# A helical minibinder on the basic, aromatic face of a ParB/Sulfiredoxin domain protein

The surface this binder covers is a patchwork: a strand and loop with exposed greasy side chains, a second loop rich in small residues, and a helical face dotted with arginine, lysine and an exposed tyrosine. It belongs to a ParB/Sulfiredoxin domain-containing protein from Paenibacillaceae. The binder is a small helical protein. Every structure and binding outcome described here is computed; none has been measured in the laboratory.

Target sequence: MSRKLTMNPNFVPVPVHETDELFRNGIFEWNITCVIRMIEDSERDFFKTAIDIRSVSLSPFLKDEHVEAADLSKPIIQAEILPEVYLTIDGNHRVAKARRKQVQRLEAYRLSADQHIPFFTSVRSYQTFIDYWNSKVERSVQRGRSS

Starting binder sequence: MKKELKKLLKEFKKAYKKAYKEEKNPGMRGAMKEWADEFIKVQEELIKIPDLNSEKALKLKEQAFNQLQMLALIFDESPEVQRAVDAFIEAILQ

A model of the two together, with the target as the first chain:
Amino acid sequence: MSRKLTMNPNFVPVPVHETDELFRNGIFEWNITCVIRMIEDSERDFFKTAIDIRSVSLSPFLKDEHVEAADLSKPIIQAEILPEVYLTIDGNHRVAKARRKQVQRLEAYRLSADQHIPFFTSVRSYQTFIDYWNSKVERSVQRGRSS
Amino acid sequence: MKKELKKLLKEFKKAYKKAYKEEKNPGMRGAMKEWADEFIKVQEELIKIPDLNSEKALKLKEQAFNQLQMLALIFDESPEVQRAVDAFIEAILQ
């Protein structure tokens, strides 16, 4: 049994309102305001764990004033982009602040692929993500089957 | 600096096109193209900026840095793309 994702051919990107916070990494863009609302509406439905902040890749271009203002009590948000591979989509300034204060672990909501893909802001993000995910899962199964 | 970026971009395009041509899986080919095209677009925009220390250039460098992390995952089986990605990361951090 593979962890392939089913593509909804009728996918409608989540609306983007003027005040929404977005996270973009290349062609992937999520509506973070909507992700946060989903988590807040049913917090116990989401897996939360402490993560080692050294496992999070940090941009060298974060602004010092935003890092200093970050609230370490708020869990960061990570999106599963391949099986057991996570991208931080909210809280990069919190991670940077934690490193400066020598805090080794932060709490993170780890969203499965199924939980975060509804929040892509474009069909391009959605389709490319699912095609990429499924191609990697298929390759892994084929190599495991042939061994 | 711009000459170096143009050289790095030329090498990246060569590496990407080789990896893309060798890849048979349509979904993987699609991801390779979408991510490579977007990265190339960012680099071409960055090359046009007169001051590479301007706020606009720094935002593009940040976008490129994040893209390079994903490019390393997408092109994990291409030594040529991995070398090009590493060279770009080194150049951006200078």

On the target, the strand and loop run through R24, N25, G26, I27 and F28, with I81 nearby. The second loop spans S57 to K63, and the helical face includes R124, T128, Y132, S135, K136, R139 and R143. The binder's helix 2 lies against the first strand and the helical face. Its helix 3 reaches both loops, and helix 4 touches P60 and F61. The starting design is the first baseline.

## W35N and D76Y

On the binder's helix 2, W35 packs across the target's N25, G26, I27 and F28. D76, in a loop, forms a salt bridge with the target's K136. This variant swaps in asparagine and tyrosine.

Here is the call for W35N with D76Y: predicted binding is down, by a wide margin. N35 keeps only I27, and Y76 has no steady partner. Binder E62 also loses its hold on S59. A small polar side chain probably cannot replace tryptophan's broad greasy surface, though the two swaps are not separated. The baseline stands.

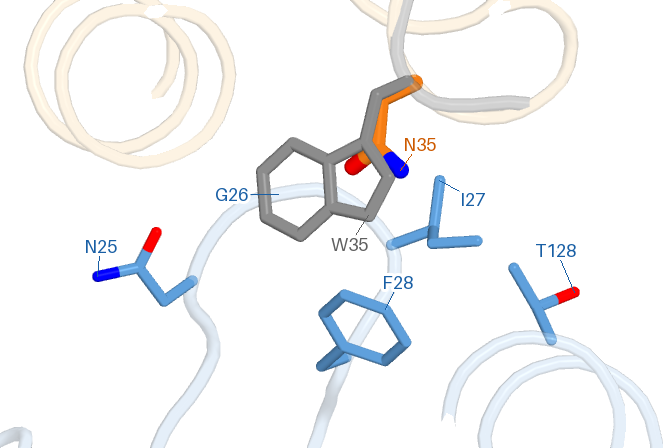
Binder swap W35N beside target residues N25, G26, I27, F28 and T128, with the old side chain gray, the new one orange and the target blue. In every panel, a dashed line is a polar contact in that particular model; the text counts only contacts that most of the models share.

## N25D and N66L

Binder N25 sits in a loop, making only slight contact with the target's S135 and E138. N66, on helix 3, grazes the target's N25 and S59.

Evaluated N25D with N66L. The prediction is that this binder binds more strongly than the running best. D25 now hydrogen-bonds to S135, while L66 still only brushes the strand, at R24 and N25. Binder L73 trades its backbone hydrogen bond to K136 for packing on L82. An acidic side chain plausibly suits this lysine- and arginine-rich area, but the pair shares the credit. Both swaps carry forward in the new baseline.

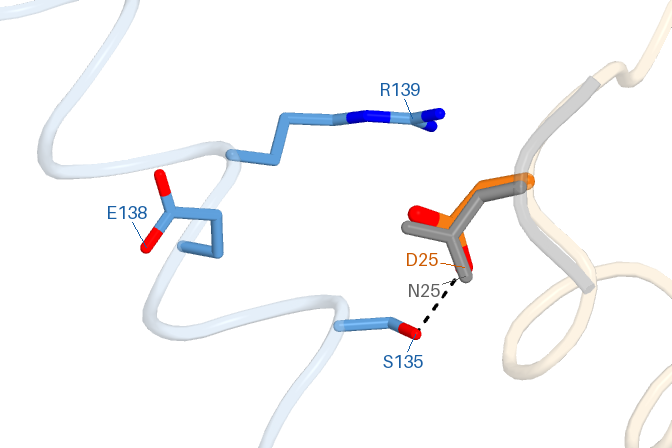
Binder swap N25D near target residues S135, E138 and R139.

## E62Y and Q63E

E62, on binder helix 3, hydrogen-bonds to the target's S59 and packs on S59 and F61. Its neighbor Q63 has no steady contact.

Predicted engagement of the target by the E62Y/Q63E variant persists essentially unchanged. Y62 packs on S59, F61 and L62 without the hydrogen bond, and E63 gains a salt bridge with R24. Added aromatic packing may simply offset the lost polar contact. Neither swap is kept.

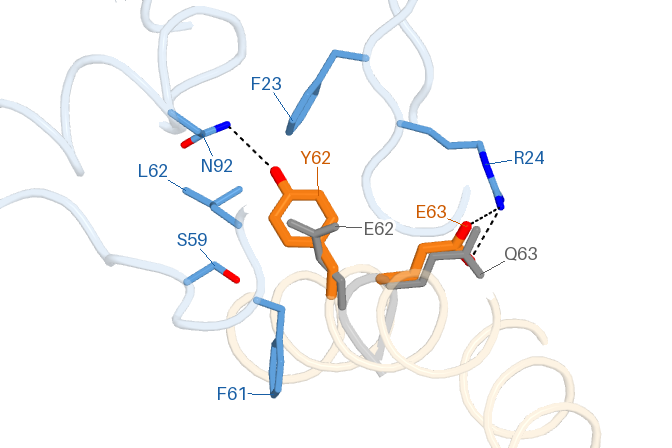
Binder swaps E62Y and Q63E near target residues F23, R24, S59, F61, L62 and N92.

## I74K, D76E and L93I

I74, on binder helix 3, packs on the target's Y132. D76 bridges to K136, and L93, on helix 4, packs on P60. The variant makes I74 a lysine, lengthens the acid at 76 and reshapes the side chain at 93.

With I74K, D76E and L93I, this binder is predicted to grip the target far worse. Yet K74 still packs on Y132, E76 bridges to both K136 and R143, and I93 stays on P60. The listed contacts therefore do not account for the drop. One possibility is that a charged side chain is poorly suited to the greasy spot at 74. The baseline is unchanged.

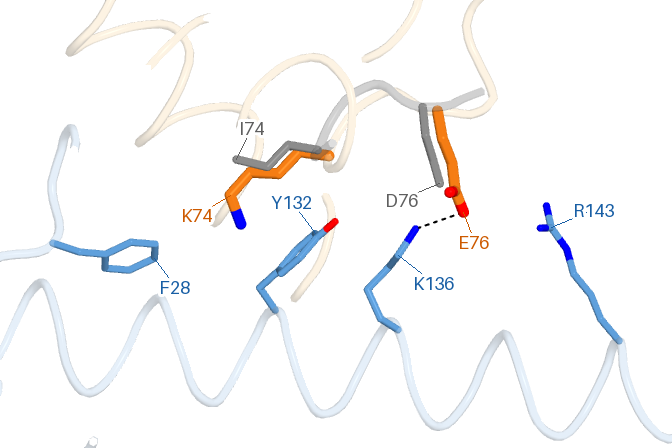
Binder swaps I74K and D76E near target residues F28, Y132, K136 and R143.

## M28Y, W35F and L66S

M28, on binder helix 2, packs on the target's Y132, S135 and K136. W35 covers the strand from N25 to F28, and L66 barely reaches R24 and N25.

Here is the call for M28Y, W35F and L66S: predicted binding is down. Y28 actually gains contacts, adding R139 and hydrogen bonds to S135 and K136, the first of them through its backbone. F35 loses N25, whereas S66 now packs there. Phenylalanine's smaller ring may cover the strand less well, but the variant cannot isolate that effect. All three swaps are dropped.

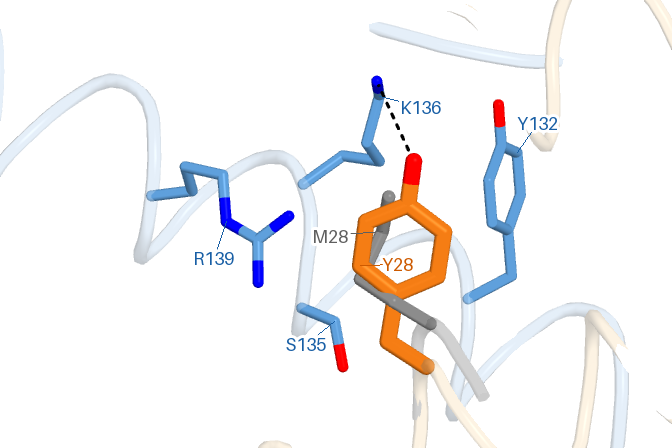
Binder swap M28Y near target residues Y132, S135, K136 and R139.

## E55D and E62D

Both positions lie on binder helix 3. E55 forms a salt bridge with the target's K63; E62 hydrogen-bonds to S59 and packs on S59 and F61. Each swap shortens the side chain but keeps its negative charge.

Evaluated E55D with E62D. This binder is predicted to bind about as strongly as the running best. D55 hardly reaches K63, while D62 keeps the hydrogen bond to S59 and its packing on F61. The preserved charge may be enough here, even with less contact. The baseline stays put.

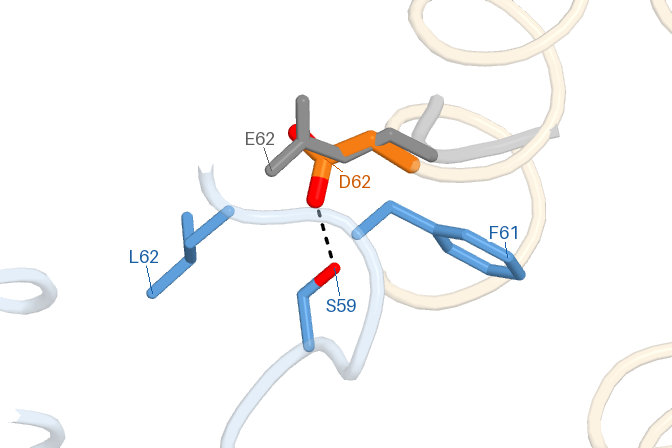
Binder swap E62D near target residues S59, F61 and L62.

## E34Y and E38R

These neighbors on binder helix 2 face target arginines. E34 bridges to R124 and packs on I27 and T128. E38 bridges to R24 and packs on G26 and I27. The variant removes one acid and reverses the charge of the other.

Predicted engagement of the target by the E34Y/E38R variant wanes dramatically. The model no longer settles on a dependable placement, so no new contacts can be read. Putting a positive side chain where an acid had faced R24 is a likely source of trouble, though E34Y may contribute. Neither swap advances.

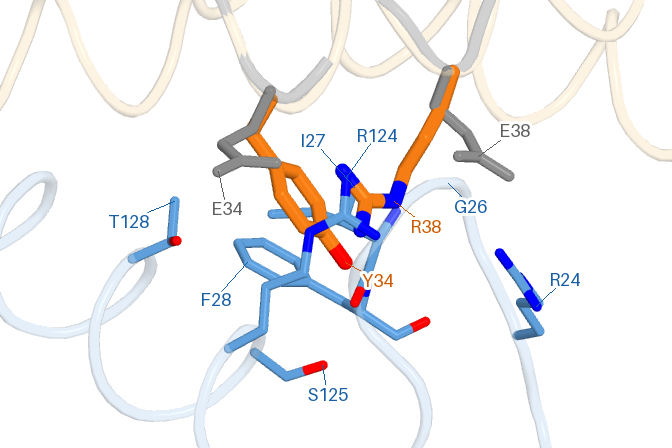
Binder swaps E34Y and E38R, with the variant laid onto the earlier design's pose, near target residues R24, G26, I27, F28, R124, S125 and T128.

## G27W, L66F and Q67E

Binder G27, on helix 2, lightly touches the target's D131, Y132 and S135. On helix 3, L66 skims R24 and N25, while Q67 packs on G26.

With G27W, L66F and Q67E, this binder is predicted to grip the target far worse. W27 packs on D131, F66 packs on S59, and E67 remains on G26. Meanwhile, binder M28 loses its packing on Y132. Tryptophan's bulk in place of glycine may disturb its surroundings, although the other swaps could matter too. The baseline holds.

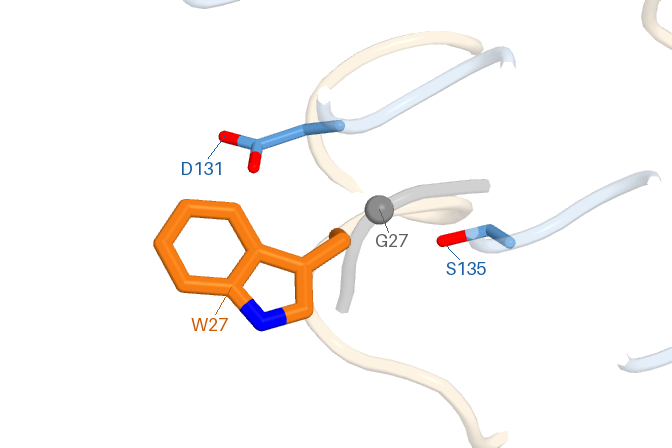
Binder swap G27W near target residues D131 and S135.

## G27M and F65S

This variant puts a slimmer side chain at binder position 27, where glycine barely meets the target's helix. It also replaces F65, which packs on the target's S59 and P60 from helix 3, with serine.

Here is the call for G27M with F65S: predicted binding is flat. M27 packs on D131, N134 and S135, but S65 only grazes its loop. E62 loses its hydrogen bond to S59, and L93 comes off P60. New packing from methionine may compensate for what serine gives up. The swaps are not retained.

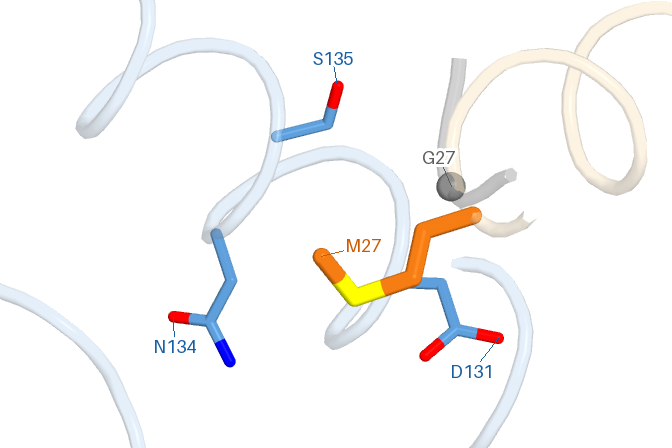
Binder swap G27M near target residues D131, N134 and S135.

## E23D and L73Y

E23, in a binder loop, bridges to the target's R139. L73, on helix 3, packs on I81 and L82.

Evaluated E23D with L73Y. The model expects this binder to bind about as strongly as the running best. D23 keeps the salt bridge. Y73 stays on I81, exchanges L82 for V85, and gains a backbone hydrogen bond to K136. Conserved charge at 23 and a still largely greasy side chain at 73 fit the level result. The baseline remains the same.

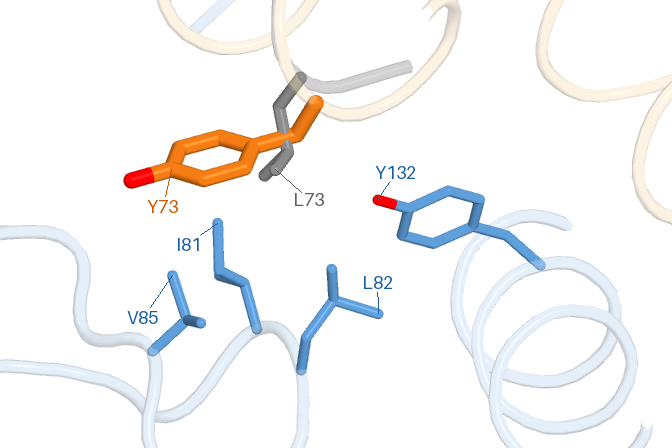
Binder swap L73Y near target residues I81, L82, V85 and Y132.

## A31Y and M70V

A31, on binder helix 2, packs on the target's Y132. M70, on helix 3, packs on F28 and I81. One swap adds a large aromatic ring; the other trims a flexible side chain.

Predicted engagement of the target by the A31Y/M70V variant wanes sharply. No trustworthy arrangement of the complex emerges, leaving its contacts unknown. Tyrosine may be too large for the space alanine occupied, but M70V is not ruled out as a cause. Both positions revert to the baseline.

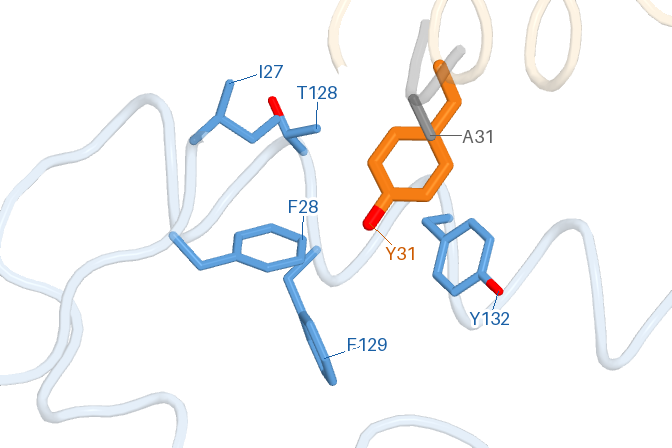
Binder swap A31Y near target residues I27, F28, T128, F129 and Y132.

## D25G and E34S

Binder D25 hydrogen-bonds to the target's S135. E34 bridges to R124 and packs on I27 and T128.

With D25G and E34S, this binder is predicted to grip the target far worse. G25 has no steady contact, and S34 retains only its packing on I27. Two acidic side chains are gone from a surface rich in basic residues, which probably hurts; how much each contributes is unresolved. The baseline keeps both acids.

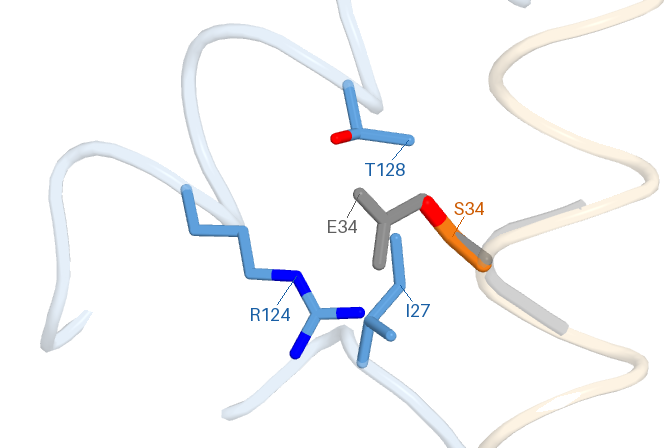
Binder swap E34S near target residues I27, R124 and T128.

## E23Q and Q69S

E23 again offers its salt bridge to the target's R139, this time replaced by a neutral side chain of similar size. Q69, on binder helix 3, only brushes S57.

Here is the call for E23Q with Q69S: predicted binding is flat. Q23 barely meets R139, and S69 touches nothing steadily. The bridge at 23 may therefore add little to the predicted binding. Neither swap enters the baseline.

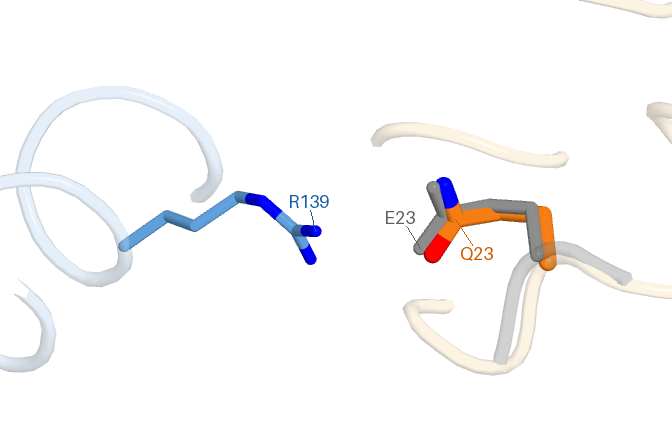
Binder swap E23Q near target residue R139.

## G30H, A31V and M70F

Binder G30, on helix 2, has no steady contact. Next to it, A31 packs on the target's Y132, and M70, on helix 3, packs on F28 and I81. All three swaps enlarge the side chain or add an aromatic ring.

Evaluated G30H, A31V and M70F. This binder is predicted to bind more strongly than the running best. H30 packs on Q127 and T128 and hydrogen-bonds to D131. V31 reaches T128, D131 and Y132, while F70 adds Y132 to its earlier partners. Fuller side chains probably cover this face better, with the credit shared among them. All three join the baseline.

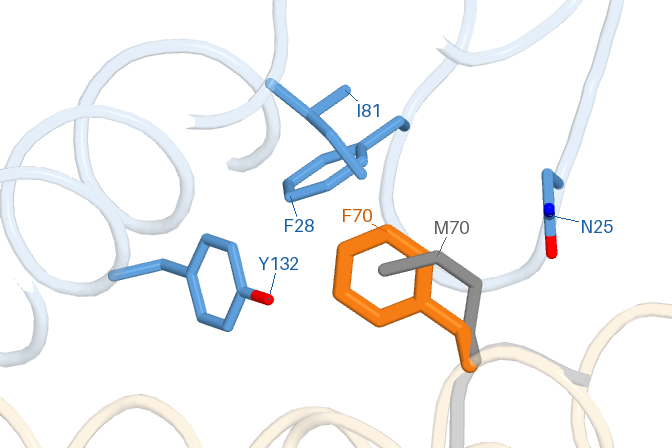
Binder swap M70F near target residues N25, F28, I81 and Y132.

## L66S and I74E

L66, on binder helix 3, skims the target's R24 and N25. I74 packs on Y132. Here they become serine and glutamate.

Predicted engagement of the target by the L66S/I74E variant wanes severely. S66 has only slight contact, and E74 still packs on Y132, but F70 comes off F28 and V31 off T128. A charge at 74 again coincides with a large predicted loss, this time a negative one, so a greasy side chain may be what suits the spot. The baseline is untouched.

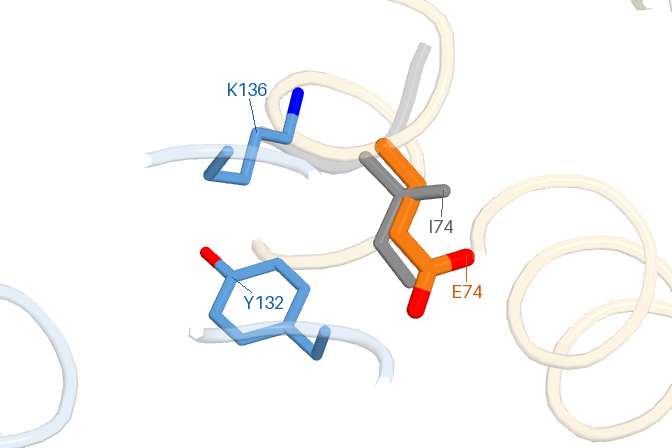
Binder swap I74E near target residues Y132 and K136.

## L66Y, F70P and E77K

On binder helix 3, L66 makes slight strand contact and F70 packs on the target's F28, I81 and Y132. E77, in a loop, bridges to R139 and R143.

With L66Y, F70P and E77K, this binder is predicted to grip the target worse. Y66 packs on F23 and S59, but P70 barely touches N25, and K77 sits close to R139. Like charges repel, so K77 is a plausible liability, though not an isolated one. None of these swaps is adopted.

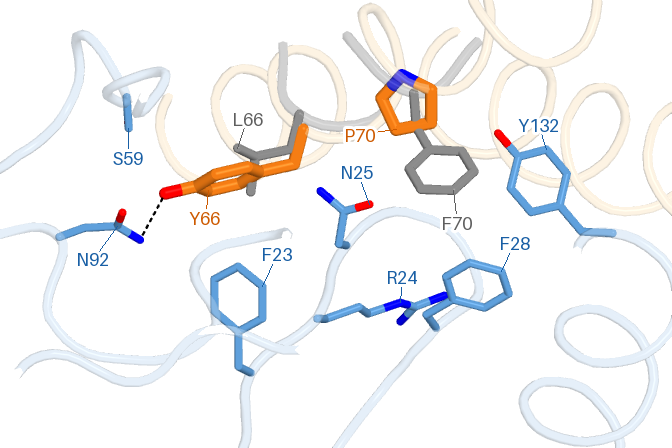
Binder swaps L66Y and F70P near target residues F23, R24, N25, F28, S59, N92 and Y132.

## F70I, L73M and E77Q

F70 holds the same aromatic and greasy partners on the target. Binder L73 offers a backbone hydrogen bond to K136, and E77 bridges to R139 and R143.

Here is the call for F70I, L73M and E77Q: predicted binding is flat. I70 only grazes N25 and I81, and Q77 barely reaches the arginines. M73 keeps the backbone bond and adds packing on I81, while L66 and Q67 gain backbone hydrogen bonds to the target's N25. These gains may offset the losses. The baseline does not change.

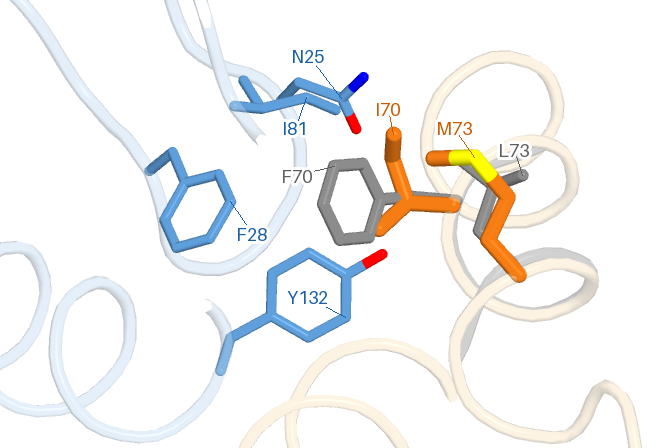
Binder swaps L73M and F70I near target residues N25, F28, I81 and Y132.

## The best design

The best design is the one combining N25D, G30H, A31V, N66L and M70F. It is predicted to bind far better than the starting binder.

Final binder sequence: MKKELKKLLKEFKKAYKKAYKEEKDPGMRHVMKEWADEFIKVQEELIKIPDLNSEKALKLKEQAFLQLQFLALIFDESPEVQRAVDAFIEAILQ

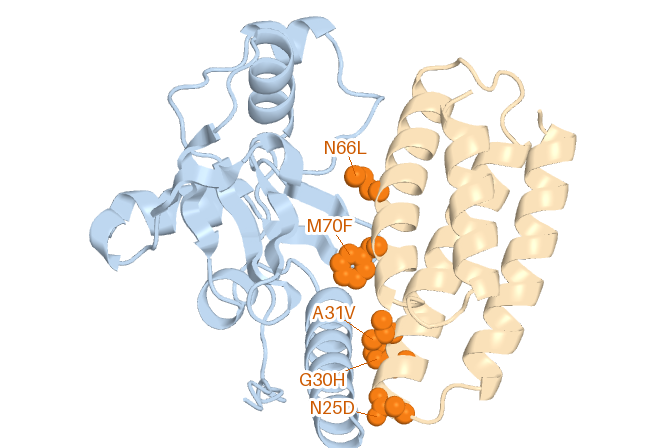
The whole final complex, with the target pale blue, the binder pale orange, and side chains that differ from the start shown as orange spheres.

## What this target wants from a binder

The predictions favor a broad, greasy helix 2 anchored by W35 over the target's N25 to F28. Both smaller replacements at 35 come with losses, though always alongside other swaps. Beside it, acids at 34 and 38 suit R124 and R24. Variants that remove these acids fare much worse, but none tests either position alone.

On the helical face, the predictions favor D25 near S135, H30 near D131 and a compact V31 against Y132. Tyrosine at 31 and tryptophan at 27 appear in variants with large losses, so bulk there deserves caution; methionine at 27 is tolerated in its one pairing.

Position 74 looks best left greasy against Y132, since variants carrying either charge there fall far. At 70, phenylalanine belongs to an improved combination, yet isoleucine appears in a level one, so an aromatic ring is helpful at most, not proven essential. Position 73 accepts leucine, tyrosine or methionine in the combinations tried.

Some visible contacts seem to matter less. Changes at 23, 55 and 62 leave predicted binding about level, even when a salt bridge or hydrogen bond weakens. At 77, neutral glutamine is tolerated, while lysine facing R139 accompanies a loss. The safest reading is to keep greasy cover over the strand and Y132, place acids near the arginines, avoid positive charge beside them, and not judge a swap by its contacts alone.